Editing a minibinder against a Bacteroidota molybdopterin-binding protein

The starting design is a 75-residue minibinder that lays two helices across a molybdopterin-binding protein from Bacteroidota. Every structure and binding outcome here is a computed prediction, with no assay behind it.

Target: MNILKGNIEKLTISGSLTLIGINVNNIGMSAIVIDTPKTAPYLKTGNTITVVFKETEVIICKGNTDKISLRNKFEGVIETLESNELLSKLKIKTTVGNISSIITTNAVKQLNLEVGTEVTAMIKTNEIMISE

Starting binder: MSKEEKMFERQLKKFIAKAAEFVANGSGTPLEKELLYHQFMSALDLFSEVIDPKDKKAFKKARRFEKKFLKLEKQ

The two are predicted to dock like this:
Amino acid sequence: MNILKGNIEKLTISGSLTLIGINVNNIGMSAIVIDTPKTAPYLKTGNTITVVFKETEVIICKGNTDKISLRNKFEGVIETLESNELLSKLKIKTTVGNISSIITTNAVKQLNLEVGTEVTAMIKTNEIMISE
Amino acid sequence: MSKEEKMFERQLKKFIAKAAEFVANGSGTPLEKELLYHQFMSALDLFSEVIDPKDKKAFKKARRFEKKFLKLEKQ
């Protein structure tokens, strides 16, 4: 699993949902939770929170990411690559830390990914869990 | 229990409580309920990953959380 620490910068509330703007080592992230500041007092600007997301939900892009709907983007370099015939696990060194991704070995081959390749690791806003 | 195990257990309880609230109040939009289901299942998966493989009691707890949530979601 991927675990990061960040600070709440912005809260946008709609019904039972809150869109959280998060600063992680000067990189902006966003997450959506089914809670509000009224029901979850930890939802307050300035508070430190834990950001968690699954390795299987991290998408790897090589090249331009401007036309992709994923909001959370972490530029980095592939540090390790471990593969079997079907699945590959990548560890990407980024400014927010190491991010791990599990993708198919076919995707690794199609993108010509190897240790040292520059990539962007991406995660959807709704795939992120926030913990106090 | 590990720090991660406690964290995910707390999150699972929160999601179950939210599901129960939706049922009790007749609330929650279709989109909110879909997001709740997705995030609960992700938390359950992560909880199962951090459980000690020898801790049969914790795995039974994970299955109990799942059954409780799915029963509420079908309401």

On the binder's first helix, Met7, Phe8 and Gln11 cover target Val52, Met129 and Ser131, while Lys18 and Phe22 reach target Ile34 and Ser16. On the second, Leu35 and Leu36 lean on target Ile34, His38 and Gln39 make hydrogen bonds, and Asp45 pairs with target Lys54. Each step edits the baseline, meaning the best binder so far, and is compared with it.

Step 1. M7N/L35I. Met7 rests on target Val52 and Ser131, and Leu35 on target Ile32, Ile34 and Asn126. The modelled interface deteriorates. Asn7 hydrogen-bonds to target Ser131 but leaves Val52, and Ile35 trades leucine's partners for target Leu17. Lost nonpolar contact at either position could explain it.

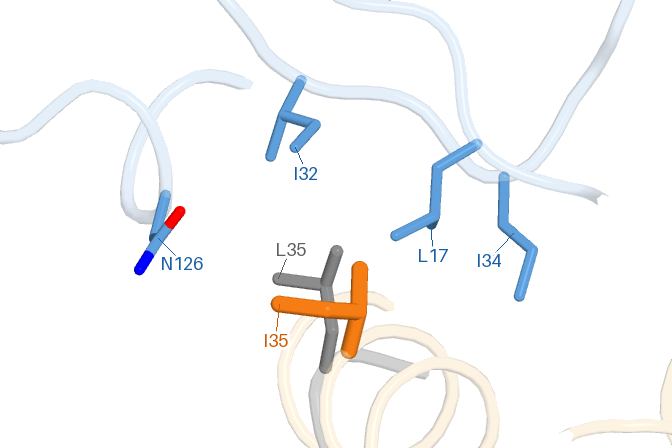
L35I beside target Leu17, Ile32, Ile34 and Asn126, with the old side chain gray, the new one orange and the target's residues blue. In every panel, a dashed line is a polar contact in that particular model; the text counts only contacts that most of the models share.

Step 2. Q11L/K18R. Gln11 touches target Met129 and hydrogen-bonds to the Ile130 backbone; Lys18 lies against target Ile34. The pair is predicted to stabilize the complex and enters the baseline. Leu11 settles on target Ser131. Arg18 hydrogen-bonds to the backbone of target Ile34 and Thr39 and forms a salt bridge with Asp35. Its broad guanidinium group plausibly suits this loop, though neither edit is tested alone.

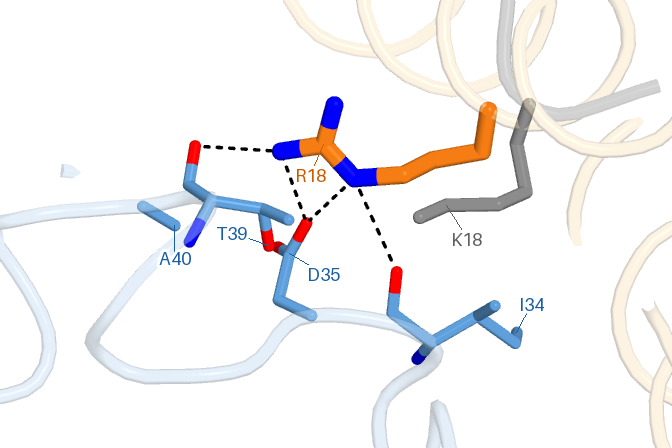
K18R with target Ile34, Asp35, Thr39 and Ala40.

Step 3. M7Q/K14N/Q39F. Met7 now covers target Thr50, Val52 and Ser131. Lys14 bonds to target Asp35 and the Ile130 backbone, and Gln39 to the backbone of target Ile32, Asn126 and Ile128. The result is expected to be a much weaker binder. Gln7 and Asn14 hydrogen-bond to target Ser131 and Asp35 respectively, but the salt bridge from position 14 disappears. Phe39 finds nonpolar contacts yet cannot hydrogen-bond, probably leaving target backbone groups unsatisfied.

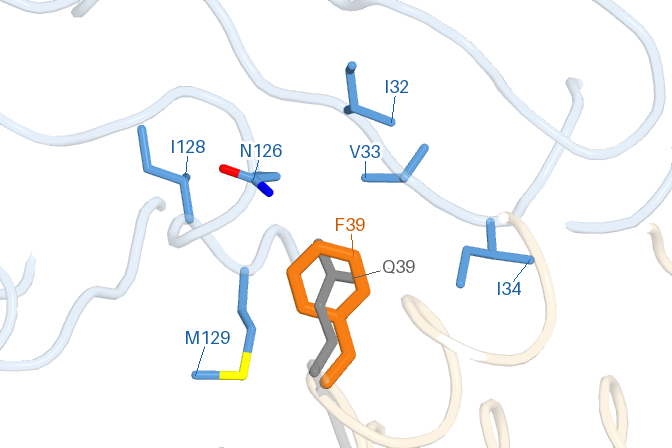
Q39F with target Ile32, Ile34, Asn126, Ile128 and Met129.

Step 4. F8L/K14S/F22Y. Phe8 touches target Met1 and Val52, Lys14 pairs with target Asp35, and Phe22 lies on target Ser16 and Ile34. Predicted binding is essentially unchanged, so the baseline stays. Leu8 keeps only target Met1, Ser14 loses contact, and Tyr22 adds a hydrogen bond to target Ser16. Either the losses are cheap or the gains offset them.

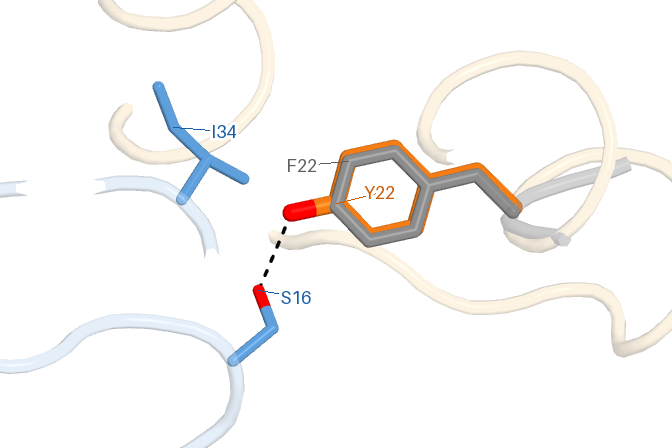
F22Y with target Ser16 and Ile34.

Step 5. M7Q/Q39L. Met7 sits on the target's Thr50, Val52 and Ser131, and Gln39 bonds to its backbone. The modelled interface deteriorates sharply. Gln7 only grazes the target, and Leu39 touches target Ile34 without hydrogen bonding. Swapping polar and nonpolar character probably mismatches one site or both.

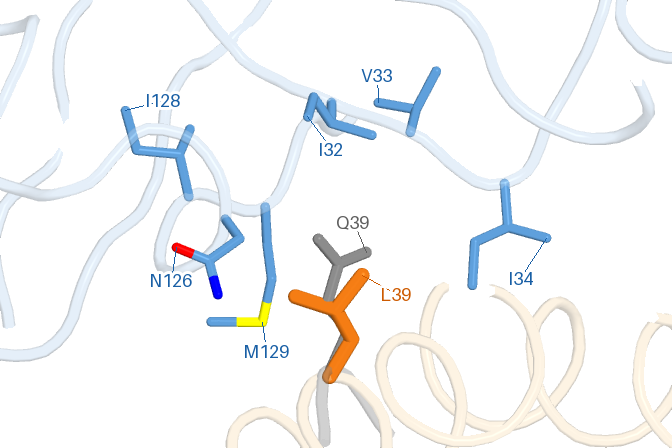
Q39L with target Ile32, Ile34, Asn126 and Ile128.

Step 6. M7Y/Q39Y. The same methionine patch and glutamine hydrogen bonds are involved. These edits are predicted to destabilize the complex greatly. Tyr7 retains only target Ser131. Tyr39 bonds to the backbone of target Ile32, but no longer to that of Asn126 or Ile128. Rigid rings seem to be poor substitutes for these flexible side chains.

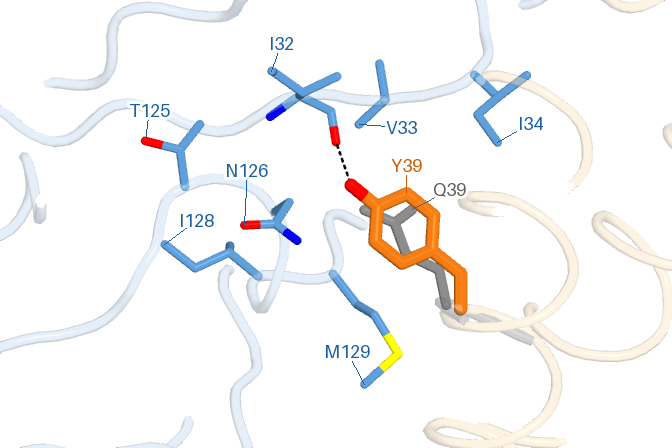
Q39Y with target Ile32, Ile34, Asn126 and Ile128.

Step 7. F22Y/L36I/A43E. Phe22 contacts target Ser16 and Ile34, Leu36 also meets Ile34, and Ala43 skims target Met129. A far weaker binder is expected. No reliable bound arrangement emerges, so contacts cannot explain the loss. Since Tyr22 is tolerated in step 4, suspicion falls on the branching of Ile36 or the charge of Glu43.

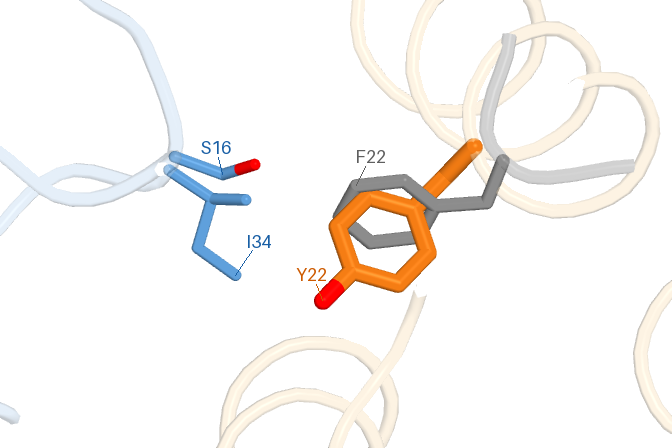
F22Y with target Ser16 and Ile34.

Step 8. E4D/L35A/L36R. Glu4 touches target Met1, Leu35 spans target Ile32, Ile34 and Asn126, and Leu36 adjoins Ile34. The modelled interface deteriorates badly. Asp4 and Arg36 keep the old partners, but Ala35 reaches only target Ile34, and binder Gln39 loses its bonds to target Asn126 and Ile128. Leu35 may both fill space and support that neighbouring network.

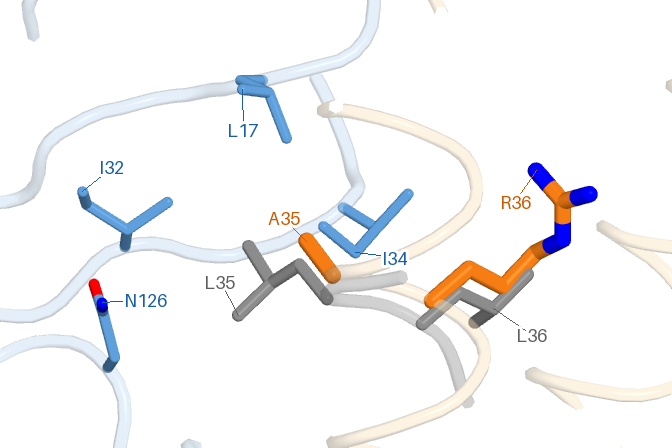
L35A/L36R with target Leu17, Ile32, Ile34 and Asn126.

Step 9. E4D/E21N/L36V. Glu4 meets target Met1, Glu21 brushes target Thr39, and Leu36 meets target Ile34. The combination is predicted to destabilize the complex. Asp4 and Val36 retain their partners while Asn21 loses touch. Binder Met7 leaves target Thr50 and binder Arg18 loses its bond to target Thr39, so the cost may be indirect.

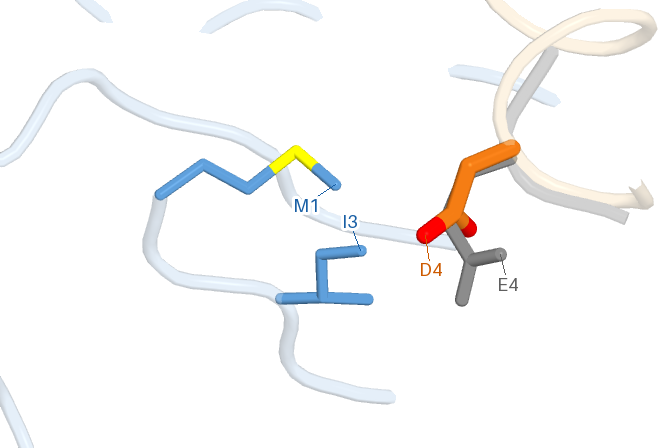
E4D with target Met1 and Ile3.

Step 10. M7Q/L46M. Met7 lies over target Thr50, Val52 and Ser131, and Leu46 against target Lys54. This is expected to be a much weaker binder. Met46 spreads across target Met1, Val52, Lys54 and Met129, while Gln7 hardly engages. The wider reach apparently cannot make up for losing Met7, or carries a cost itself.

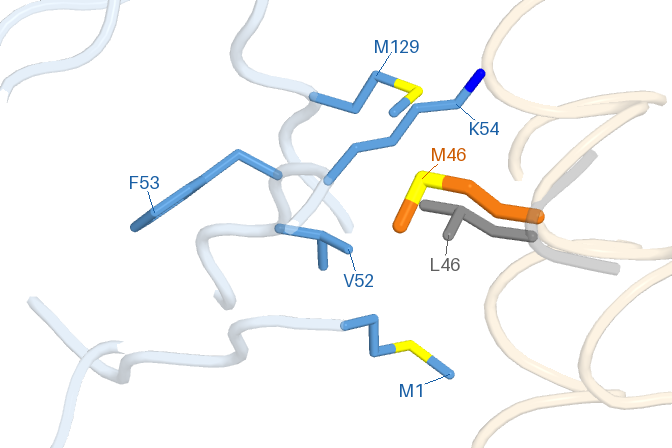
L46M with target Met1, Val52, Lys54 and Met129.

Step 11. F22E/Q39I/V50L. Phe22 covers target Ser16 and Ile34, Gln39 bonds to the target backbone, and Val50 touches target Met1. The modelled interface deteriorates severely. Leu50 keeps its partner, but Glu22 disengages and Ile39 touches only target Met129. Losing the aromatic contact and the backbone bonds together is the likely cause.

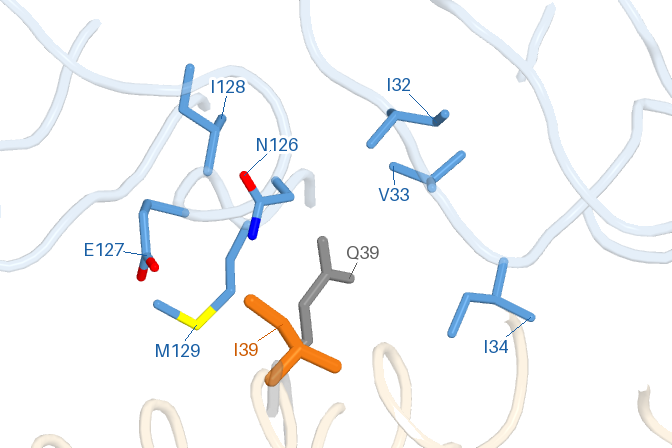
Q39I with target Ile32, Asn126, Ile128 and Met129.

Step 12. M7Q/E32R. Met7 occupies its patch around target Val52, while Glu32 touches target Ser16 and Leu17 and bonds to the Ser16 backbone. A large destabilization of the complex is predicted. Gln7 keeps only target Ser131; Arg32 hydrogen-bonds to target Ser16 but leaves Leu17. Gln7 recurs in poor designs, so the charge reversal cannot be judged separately.

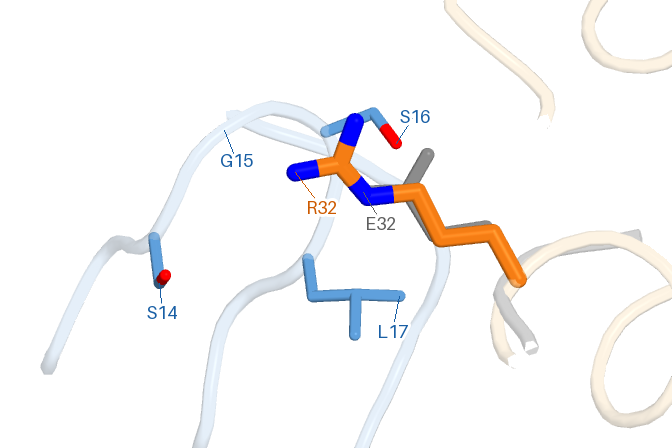
E32R with target Ser14, Gly15, Ser16 and Leu17.

Step 13. E4Q/F8R/L35I. Glu4 and Phe8 share target Met1, Phe8 also reaches target Val52, and Leu35 contacts target Ile32, Ile34 and Asn126. The design is expected to bind far more weakly. Gln4 adds target Ile3, Arg8 loses target Val52, and Ile35 shifts toward target Leu17, abandoning Ile32 and Asn126. That echoes step 1, suggesting leucine's shape matters, although a charge at position 8 may also hurt.

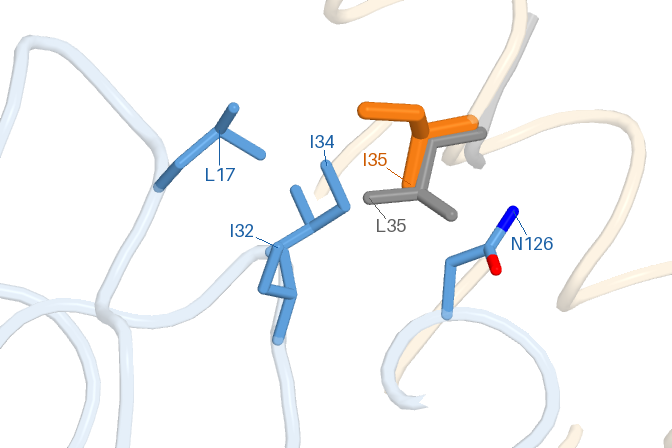
L35I with target Leu17, Ile32, Ile34 and Asn126.

Step 14. E4N/F15Y/L31D. Glu4 touches target Met1, Phe15 grazes target Met129, and Leu31 has no lasting partner. The modelled interface improves, and all three edits join the baseline. Asn4 lightly brushes target Met1 and Ile3, Tyr15 still grazes target Met129, and Asp31 stays clear. The contacts do not explain this gain.

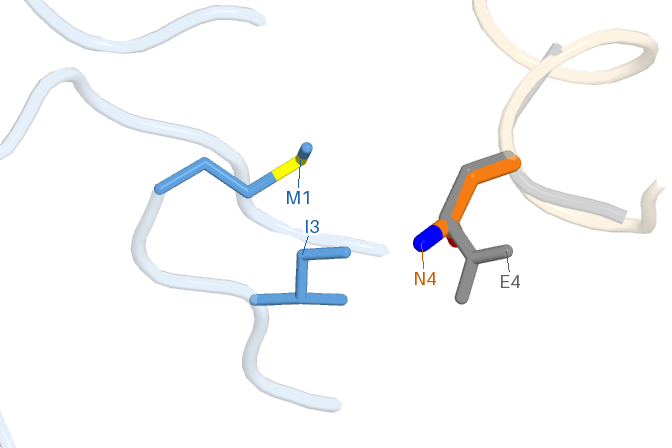
E4N with target Met1 and Ile3.

Step 15. R18E/A43S/D45R. Arg18 grips the target's Ile34, Asp35 and Thr39, Ala43 skims target Met129, and Asp45 pairs with target Lys54. The edits are predicted to destabilize the complex heavily. Ser43 changes little, but Glu18 puts negative charge beside target Asp35, and Arg45 loses contact. Reversing both salt-bridging charges is the probable reason.

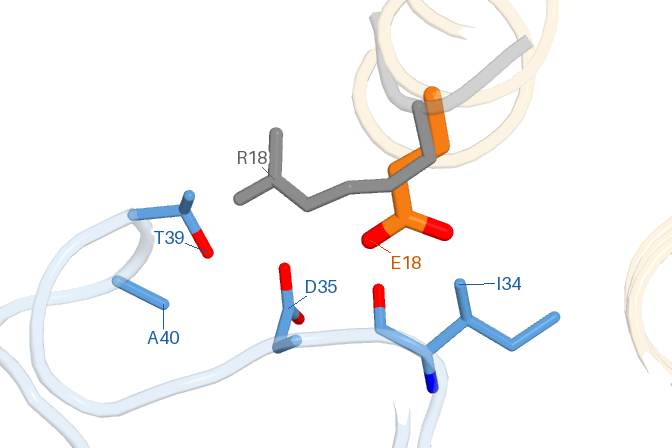
R18E with target Ile34, Asp35, Thr39 and Ala40.

Step 16. R18A/F22Y/Q39R. Arg18 holds the target's Asp35 loop, Phe22 lies on target Ser16 and Ile34, and Gln39 bonds to the target backbone. A much weaker binder is expected. Ala18 loses contact and Tyr22 loosens, yet Arg39 reproduces glutamine's backbone bonds. This points toward the loss of Arg18, though a bulky charge at position 39 may contribute.

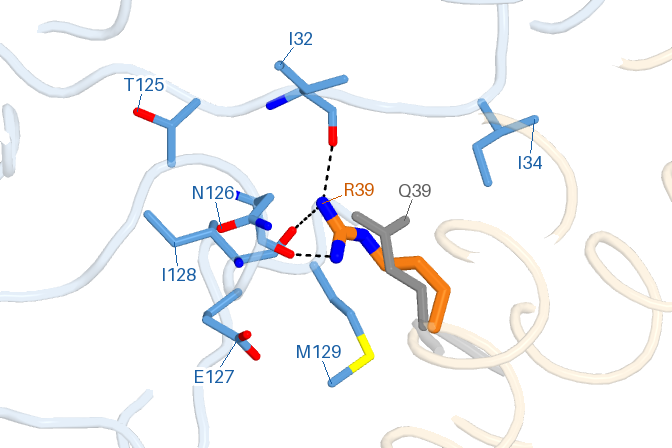
Q39R with target Ile32, Asn126 and Ile128.

Step 17. F22Q/L36R/V50A. Phe22 and Leu36 both contact target Ile34, Phe22 also meets target Ser16, and Val50 touches target Met1. The modelled interface deteriorates. Gln22 hydrogen-bonds to target Ser16 but leaves Ile34, Arg36 keeps that contact, and Ala50 falls short of the target. Reduced nonpolar coverage is a plausible cause. The loss is milder than in step 8, which also carries Arg36, hinting that Ala35 is costly there.

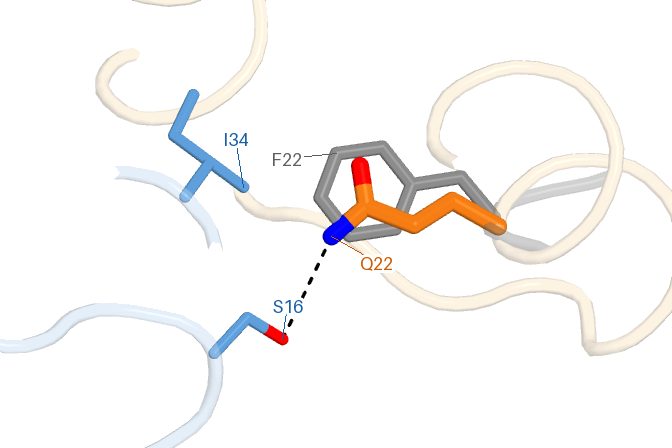
F22Q with target Ser16 and Ile34.

Step 18. L11F/R18M/A43L. Leu11 rests on target Ser131, Arg18 bonds to the target's Asp35 loop, and Ala43 skims target Met129. The complex is predicted to be greatly destabilized. Phe11 spreads over target Val52, Met129, Ile130 and Ser131, and Leu43 meets Met129. Met18 keeps target Ile34 but none of arginine's polar bonds, and binder Met7 and Lys14 lose contacts. The added bulk may crowd its neighbours, and apparently cannot replace the arginine.

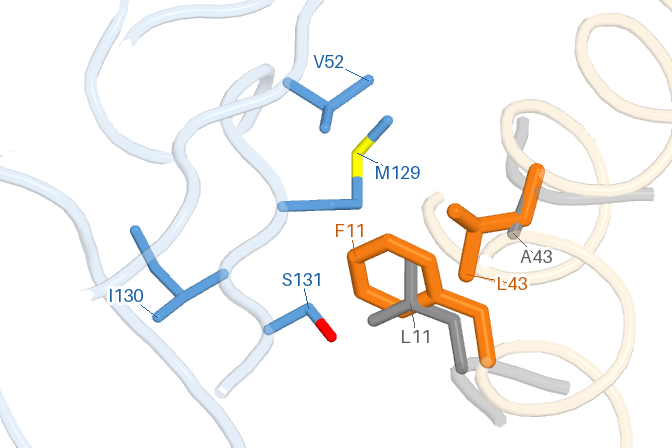
L11F/A43L with target Val52, Met129, Ile130 and Ser131.

The best design is the baseline from step 14, carrying E4N/Q11L/F15Y/K18R/L31D. It is expected to be a much stronger binder than the start, and its interface is modelled with confidence.

Final binder: MSKNEKMFERLLKKYIARAAEFVANGSGTPDEKELLYHQFMSALDLFSEVIDPKDKKAFKKARRFEKKFLKLEKQ

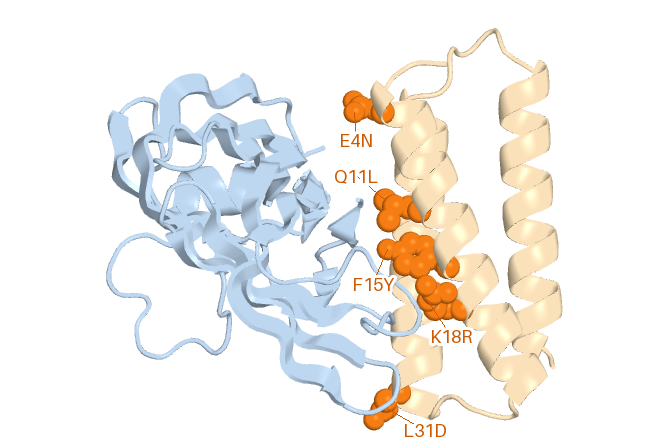
The final complex, with the target pale blue, the binder pale orange and side chains that differ from the start as orange spheres.

So what does this target want? Because the edits come in groups, each preference is an inference. The predictions favor arginine at binder position 18, pairing with target Asp35 and the nearby backbone, and glutamine at 39, bonding to the backbone of target Ile32, Asn126 and Ile128. They favor a flexible nonpolar methionine at 7, over target Thr50, Val52 and Ser131, with leucine nearby at 11. Around target Ile34, they favor leucines at 35 and 36 and an aromatic ring at 22. The best design also keeps binder Glu32 at target Ser16, His38 at target Glu127, and Asp45 opposite target Lys54.

The predictions disfavor polar or aromatic replacements for binder Met7, nonpolar or aromatic ones for Gln39, shrinking or beta-branching Leu35, and reversing the charges at 18 and 45. Extra nonpolar contact elsewhere does not appear to rescue a design that gives up these anchors.